The target is a phosphopantetheine-binding protein from Klebsiella pneumoniae, shown here as a stretch that may be one domain of it. Proteins of this family carry their cargo on a flexible arm attached to a serine. Structures and binding changes alike are computed by a model that judges each interface; nothing here is measured.

Target sequence: RALPQPDPEANRQQYVAPRNELEQTLAAIWAAVLNVQQVGLDDNFFELGGDSILSIQVVSRARQVGLHFSPRDLFQHQTVQTLAAVAT

The binder is a nanobody, a single antibody domain that makes contact mainly through three loops, CDR1 to CDR3. Residues are numbered sequentially along each chain as shown, not by an antibody scheme.

Starting design: EVQLVESGGGLVQPGGSLRLSCAASGRFTSSYIMGWFRQAPGQEREFVALIGPDGGRTDYSDSAKGRFTISRDNAKNTVYLQMNSLKPEDTGVYFCAAIDERDMEEFYWGQGTQVTVSS

Predicted structure:
């Protein structure tokens, strides 16, 4: 396989900003739970250090602000953008 | 399926301590994440503490950090919540929760145990 892997620092510079209040809220919850400065729409929860325990914390914090989804939803929709599309 | 039975709740003065227990039975295995949630009247059920299947991973809400300690004894299928330095805002019904880490589909819940912190 000859294709180079993406530069991790270049990928982190490809931040995609949240587009609306729902996405902003989810990104902020993820950043707090994952203890990172910033979460973009295309960042993968588990690649940023998320796990099953942290997914439950995300679900609980989201519920406190009126956003509903299950831990299973987060395992199936692993970016802010895709999770926002199924949250209610 | 899985049954969860909480105990250890009660009335306590501010600054006091309580230890909650939750015994799991039925089709329960060591693959379950366990935890404690609480609910005050008129509020959503909120996360308090979680503990991973082997007891090595724990996580706490901001309000619980430094005051509460979760632990589990897999030989007894029991999870504990030691609550110290209790405050009136800790009042609520405390629910034991379990979810199978292998599929993460849905929580099993206990019936709850009342904790009241008042002078």

In the starting model, the nanobody sits on a mostly helical surface of the target. I33 (CDR1) and L50 (CDR2) lie against the target's I53 and I56, and I33 also touches its S52. M104 (CDR3) reaches the target's S52, I56, P71 and F75, while F107 rests on I56. Polar contacts surround this greasy centre: R57 forms a salt bridge with the target's D51, D59 hydrogen-bonds to Q57, and E101 hydrogen-bonds to S52. The framework helps too, with E44 against the target's R63, F47 against Q57, and backbone hydrogen bonds from R45 to Q64 and from F47 to S60. This design is the first template, the version to which each new design is compared.

The first design carries L50I/R57G/E101Y. In the template, L50 packs against the target's I53 and I56, R57 pairs with D51, and E101 bonds to S52. L50I/R57G/E101Y is predicted to be a large loss for binding, so the template stays. The model finds no dependable placement, so no new contacts can be read. Glycine has no side chain to replace arginine's charge, which may contribute, but the three replacements are not separated.

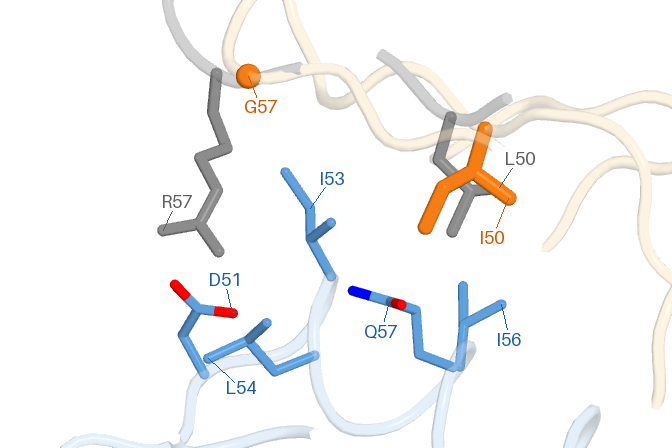
The L50I and R57G replacements near the target's D51, I53, L54, I56 and Q57, with the old side chains gray, the new ones orange and the target's residues blue. Dashes in these pictures mark polar contacts in a single prediction; some don't hold up in repeat predictions, and the text doesn't count them.

The next design is I33L/E101Y. I33 touches the target's S52, I53 and I56; E101 touches and hydrogen-bonds to S52. Carrying I33L/E101Y, the binder is expected to attach to the target far less firmly, and the template is kept. Again the pose is unreliable. Tyrosine is bulkier than glutamate and lacks its charge, so it may suit the spot beside S52 poorly, though I33L could be equally responsible.

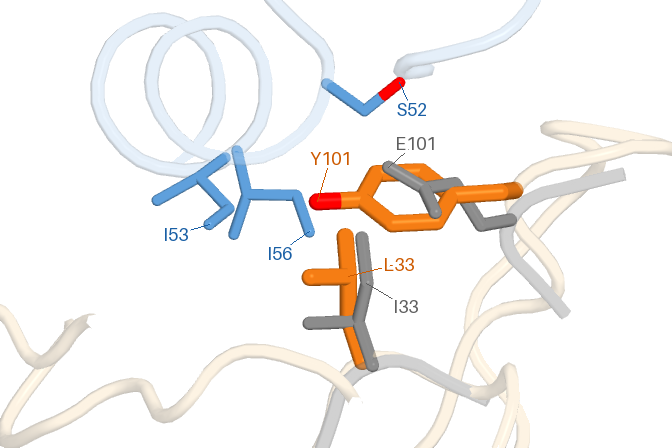
I33L and E101Y beside the target's S52, I53 and I56.

D59T/I99M comes next. D59 packs on the target's I53 and bonds to Q57, while I99 only grazes I56 and P71. The D59T/I99M variant, set against the template, is predicted to be an equivalent binder of the target, and is not carried forward. T59 keeps both of the old contacts, and M99 now packs on I56 and P71. Threonine is still polar, which probably explains why the bond to Q57 survives.

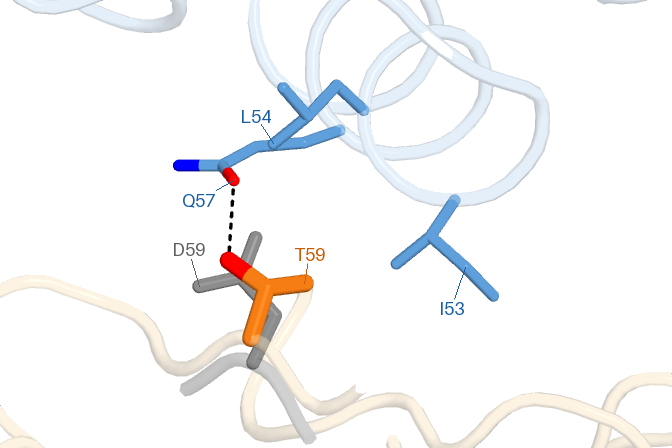
D59T beside the target's I53, L54 and Q57.

A single replacement follows, G52V. G52, in CDR2, has only a slight contact with the target's I53. The G52V variant, modelled in complex with the target, is seemingly a weaker binder, and the template does not change. V52 packs on I53, but E101 no longer packs on S52. The added bulk may disturb the fit nearby, costing more than the new contact brings.

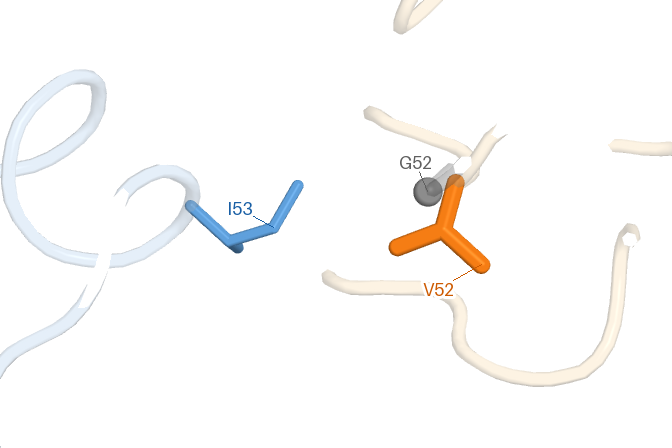
G52V beside the target's I53.

The following design combines I33F/M104E/F107M. All three old residues are hydrophobic and meet the target's I56; M104 also reaches S52, P71 and F75, and its backbone bonds with that of R72. I33F/M104E/F107M is, by prediction, a large loss for binding, and the template remains. No trustworthy pose emerges. A negative charge at 104 is a likely problem among hydrophobic neighbours, but the blame cannot be divided.

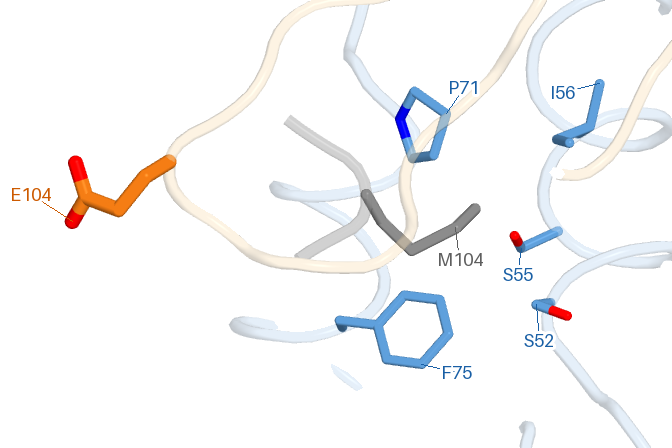
M104E, laid onto the earlier design's pose, near the target's S52, S55, I56, P71 and F75.

I33T/D59H/F107M is the next design. I33 and F107 both pack on the target's I56, and D59 holds I53 and Q57. Carrying I33T/D59H/F107M, the binder is predicted to attach to the target much less firmly; the template is retained. The model cannot settle the complex. Threonine is more polar than isoleucine, which may weaken the greasy contact at 33, but this design doesn't isolate that effect.

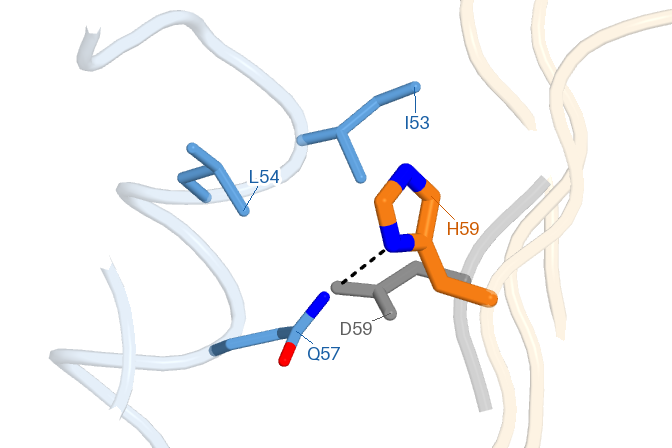
D59H beside the target's I53, L54 and Q57.

Next comes D59E/F107I, at the same two contact points on the target: I53 and Q57 for D59, I56 for F107. The D59E/F107I variant, set against the template, is computed to be an equivalent binder, and the template stands. E59 keeps the old contacts and adds L54, presumably because its side chain is longer. I107 packs on P71 instead of I56, and E105 now packs on R72.

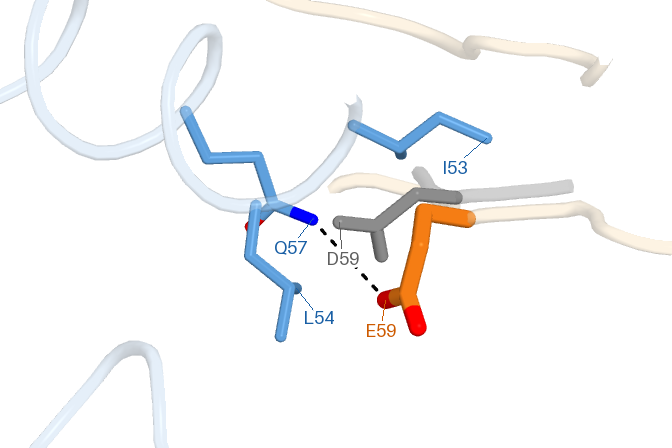
D59E beside the target's I53, L54 and Q57.

D59Q/D103T tries position 59 again. D59 has the contacts already described, and D103 makes a backbone hydrogen bond to the target's R72. The D59Q/D103T variant, modelled in complex with the target, is seemingly a stronger binder, and it becomes the template. Q59 keeps I53 and Q57 and adds L54; T103 barely meets R72, while E105 packs there. Glutamine is longer than aspartate and uncharged, which may suit this spot, though D103T could share the credit.

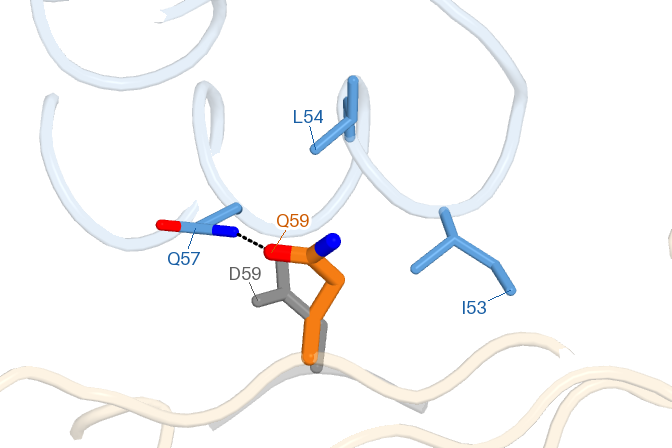
D59Q beside the target's I53, L54 and Q57.

On this new template, a design carries G52N/M104A/F107E. G52 grazes the target's I53, M104 spans S52, I56, P71 and F75, and F107 packs on I56. G52N/M104A/F107E is predicted to be a large loss for binding, so the template is unchanged. The pose is not dependable. Alanine is much smaller than methionine and glutamate is charged, so hydrophobic contact is probably lost, but the shares are unknown.

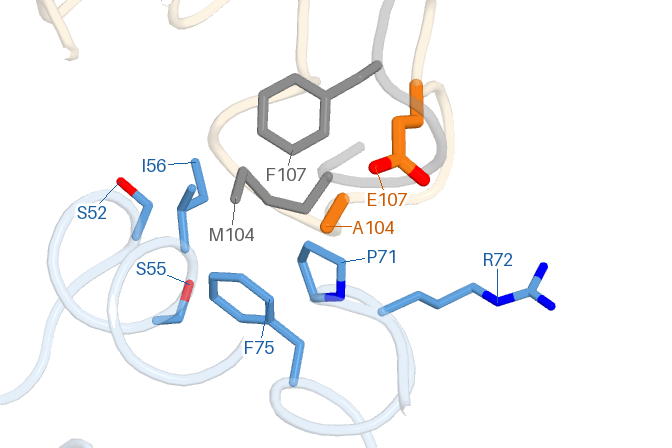
M104A and F107E near the target's S52, S55, I56, P71, R72 and F75.

Y32H/Q59D restores aspartate at 59. Y32 has no steady contact with the target; Q59 touches I53 and L54 and bonds to Q57. Carrying Y32H/Q59D, the binder is expected to attach to the target less firmly, and the template keeps Q59. D59 retains I53 and Q57 but loses L54, as a shorter side chain might. H32 makes no steady contact either, though its influence can't be excluded.

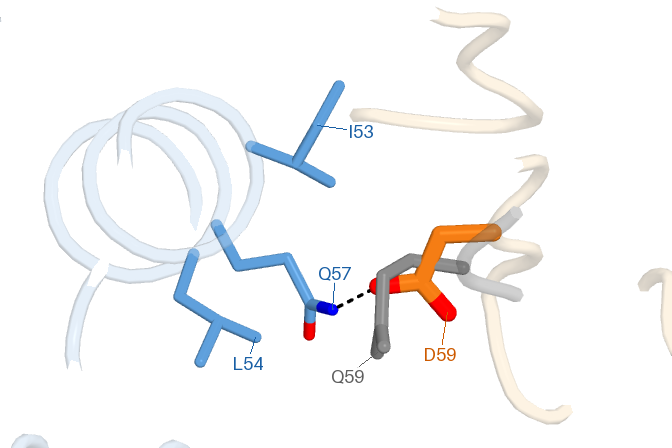
Q59D beside the target's I53, L54 and Q57.

The next design, M104W/F107N, returns to CDR3, where M104 and F107 share the target's I56 and M104 extends to S52, P71 and F75. The M104W/F107N variant, set against the template, is predicted to be a far weaker binder, and is dropped. No firm contacts can be read. Asparagine is polar where phenylalanine was greasy, and tryptophan is far bulkier than methionine; either could be at fault.

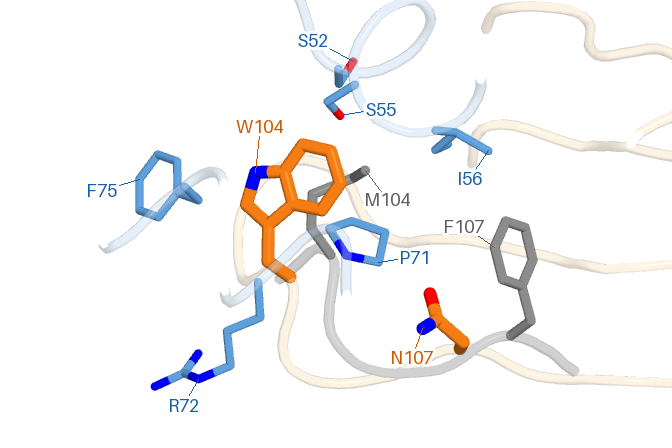
M104W and F107N near the target's S52, S55, I56, P71, R72 and F75.

L50F stands alone. L50 packs on the target's I53 and I56. The L50F variant, modelled in complex with the target, is seemingly a stronger binder, and becomes the template. F50 packs on I56, F37 gains I56 and S60, and F47 gains I56, while Q59 gives up its bond to Q57. The larger aromatic ring may help gather these framework phenylalanines around I56.

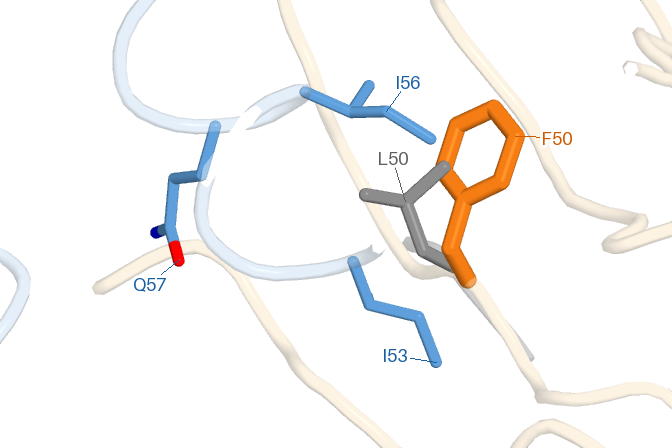
L50F beside the target's I53, I56 and Q57.

F50I tests the same position, where F50 packs on the target's I56 with F37 and F47 close by. F50I is, by prediction, a large loss for binding, and F50 stays in the template. I50 touches both I53 and I56, and Q59 regains Q57, but F37 loses I56 and S60 and F47 loses I56. With one replacement, the effect is isolated: the smaller, non-aromatic side chain seems not to support that cluster.

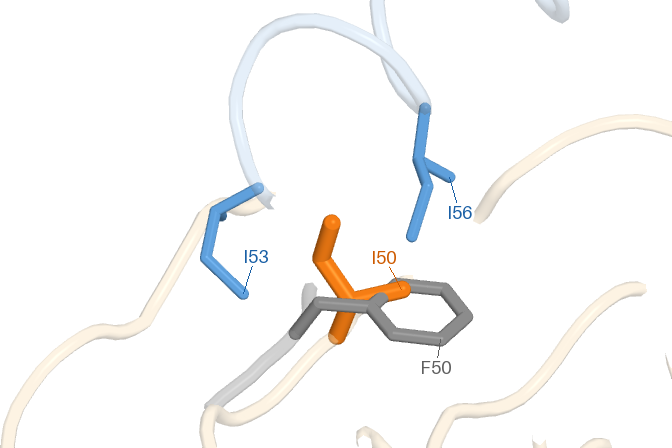
F50I beside the target's I53 and I56.

T58A/E105A/F107M comes next. T58 has no steady contact, E105 forms a salt bridge with the target's R72, and F107 packs on I56. Carrying T58A/E105A/F107M, the binder is predicted to attach to the target more firmly, and this becomes the template. M107 still packs on I56 and F50 adds I53, while the salt bridge and a backbone bond from Y60 to Q57 disappear. The contacts don't clearly explain the gain, nor show which replacement brings it.

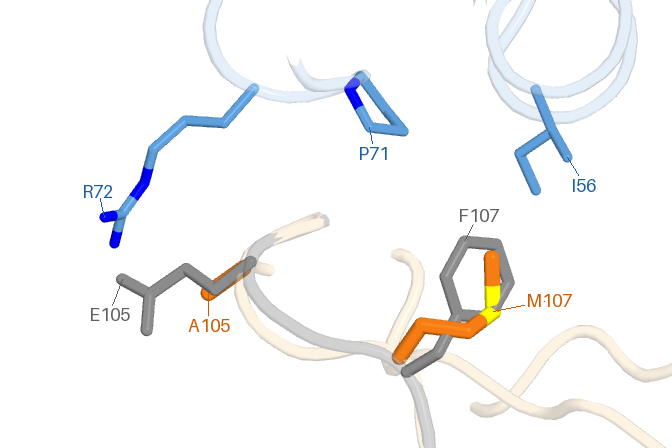
F107M and E105A near the target's I56, P71 and R72.

I33Y/R57K follows. I33 packs on the target's S52, I53 and I56; R57 pairs with D51 and also hydrogen-bonds to S52. The I33Y/R57K variant, set against the template, is computed to be a far weaker binder, so the template holds. Y33 loses I56, and K57 keeps D51 but not S52. E101 loses S52 and D62 its salt bridge with R61, despite new contacts from E44 and I99. Tyrosine's size may be a poor fit at 33, but R57K may also matter.

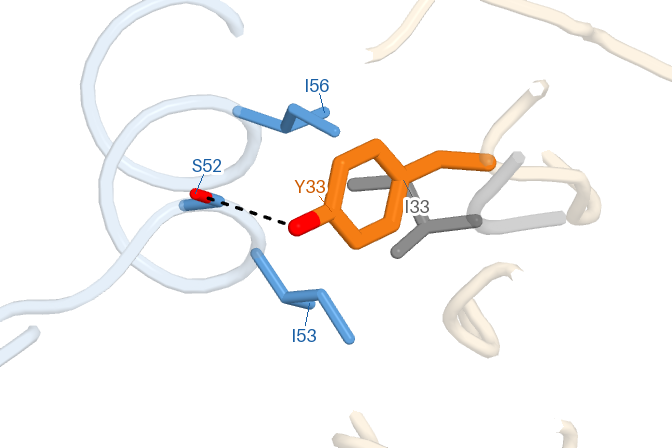
I33Y beside the target's S52, I53 and I56.

G52M/Q59Y is another CDR2 design. G52 grazes the target's I53, and Q59 packs on I53 and L54. The G52M/Q59Y variant, modelled in complex with the target, is seemingly a much weaker binder, and the template stays. M52 packs on D51 and I53, and Y59 bonds to D51, yet R57 loses both D51 and S52, and D62 loses R61. The two bulkier side chains may crowd R57 away from its partner.

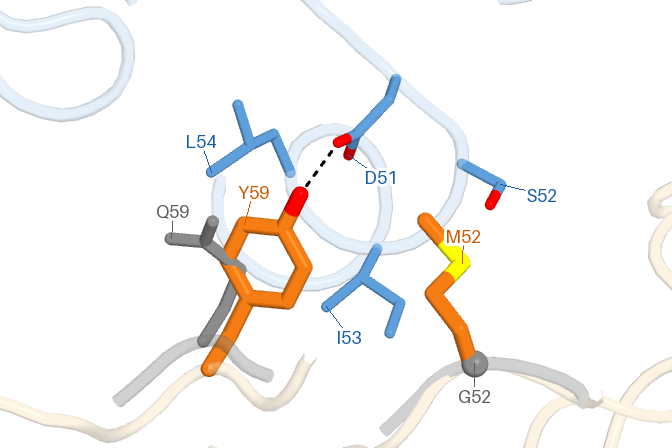
Q59Y and G52M near the target's D51, S52, I53 and L54.

I33W/F50Y/Q59L alters three residues that all pack on the target's I53; I33 and F50 also meet I56, and Q59 meets L54. I33W/F50Y/Q59L is predicted to be a large loss for binding, and the template is kept. The modelled pose is too uncertain to interpret. Tryptophan is much larger than isoleucine and may not fit, but the three effects are entangled.

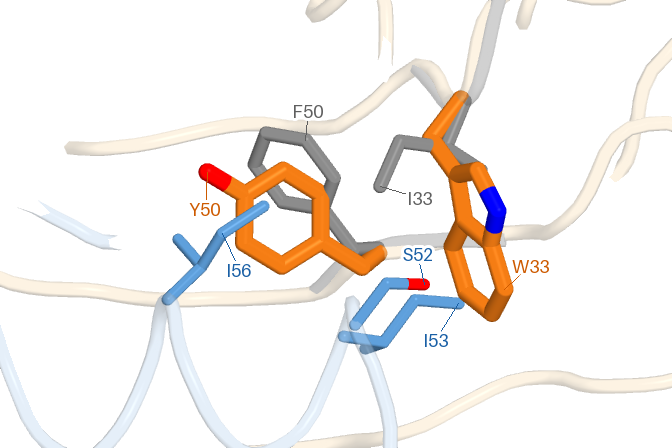
I33W and F50Y, laid onto the earlier design's pose, near the target's S52, I53 and I56.

I33V/I51L/M104Y changes I33 and M104, with their broad contacts described above, and I51, which barely meets the target's I53. Carrying I33V/I51L/M104Y, the binder is expected to attach to the target with equal firmness, so it does not replace the template. V33 keeps only I53, while Y104 packs on F46, S52, P71, R72 and F75 and bonds to the backbone of S52. These gains may offset the losses, which include R57's bond to S52 and D62's salt bridge.

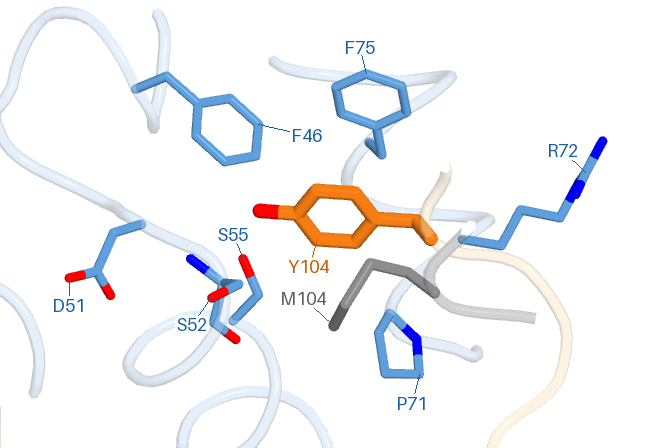
M104Y near the target's F46, D51, S52, S55, P71, R72 and F75.

The overall best is therefore the T58A/E105A/F107M design, which also carries D59Q, D103T and L50F. It is predicted to bind far better than the starting design.

Final design: EVQLVESGGGLVQPGGSLRLSCAASGRFTSSYIMGWFRQAPGQEREFVAFIGPDGGRAQYSDSAKGRFTISRDNAKNTVYLQMNSLKPEDTGVYFCAAIDERTMAEMYWGQGTQVTVSS

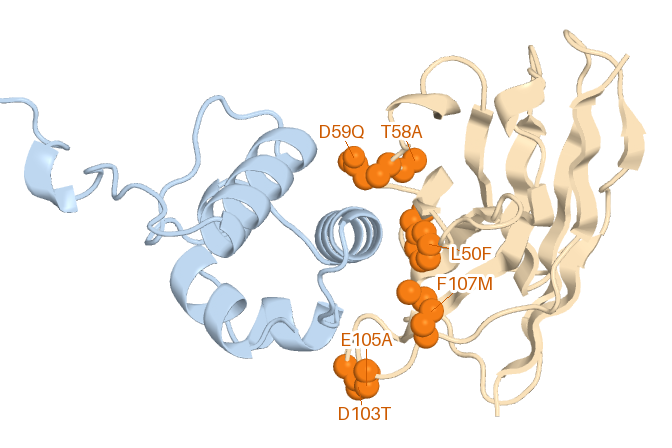
The whole final complex, with the target pale blue, the binder pale orange, and the side chains that differ from the start as orange spheres.

What the predictions favor is a hydrophobic centre over the target's I53 and I56, held in place by polar contacts at its edge. Position 50 gives the clearest lesson: phenylalanine is favored over both leucine and isoleucine. Position 33 appears to want a compact, branched hydrophobic side chain. Isoleucine serves, and valine is tolerated in company, whereas every design with leucine, threonine or an aromatic there fares much worse. Position 104 needs reach towards P71 and F75: methionine works and tyrosine may, while designs with alanine, glutamate or tryptophan fail in the model. Position 107 seems to accept hydrophobic side chains, and designs with a charged or strongly polar one do badly.

Around that centre, keep R57 for the target's D51 and E101 for S52; every design replacing either is predicted to be much worse, though always with other changes. At 59, a mid-sized polar side chain suits, with glutamine apparently best. Leave 52 as glycine, since valine alone weakens predicted binding and larger designs there do worse. The salt bridge from E105 to R72 appears dispensable, a reminder that a visible contact is not always a valuable one.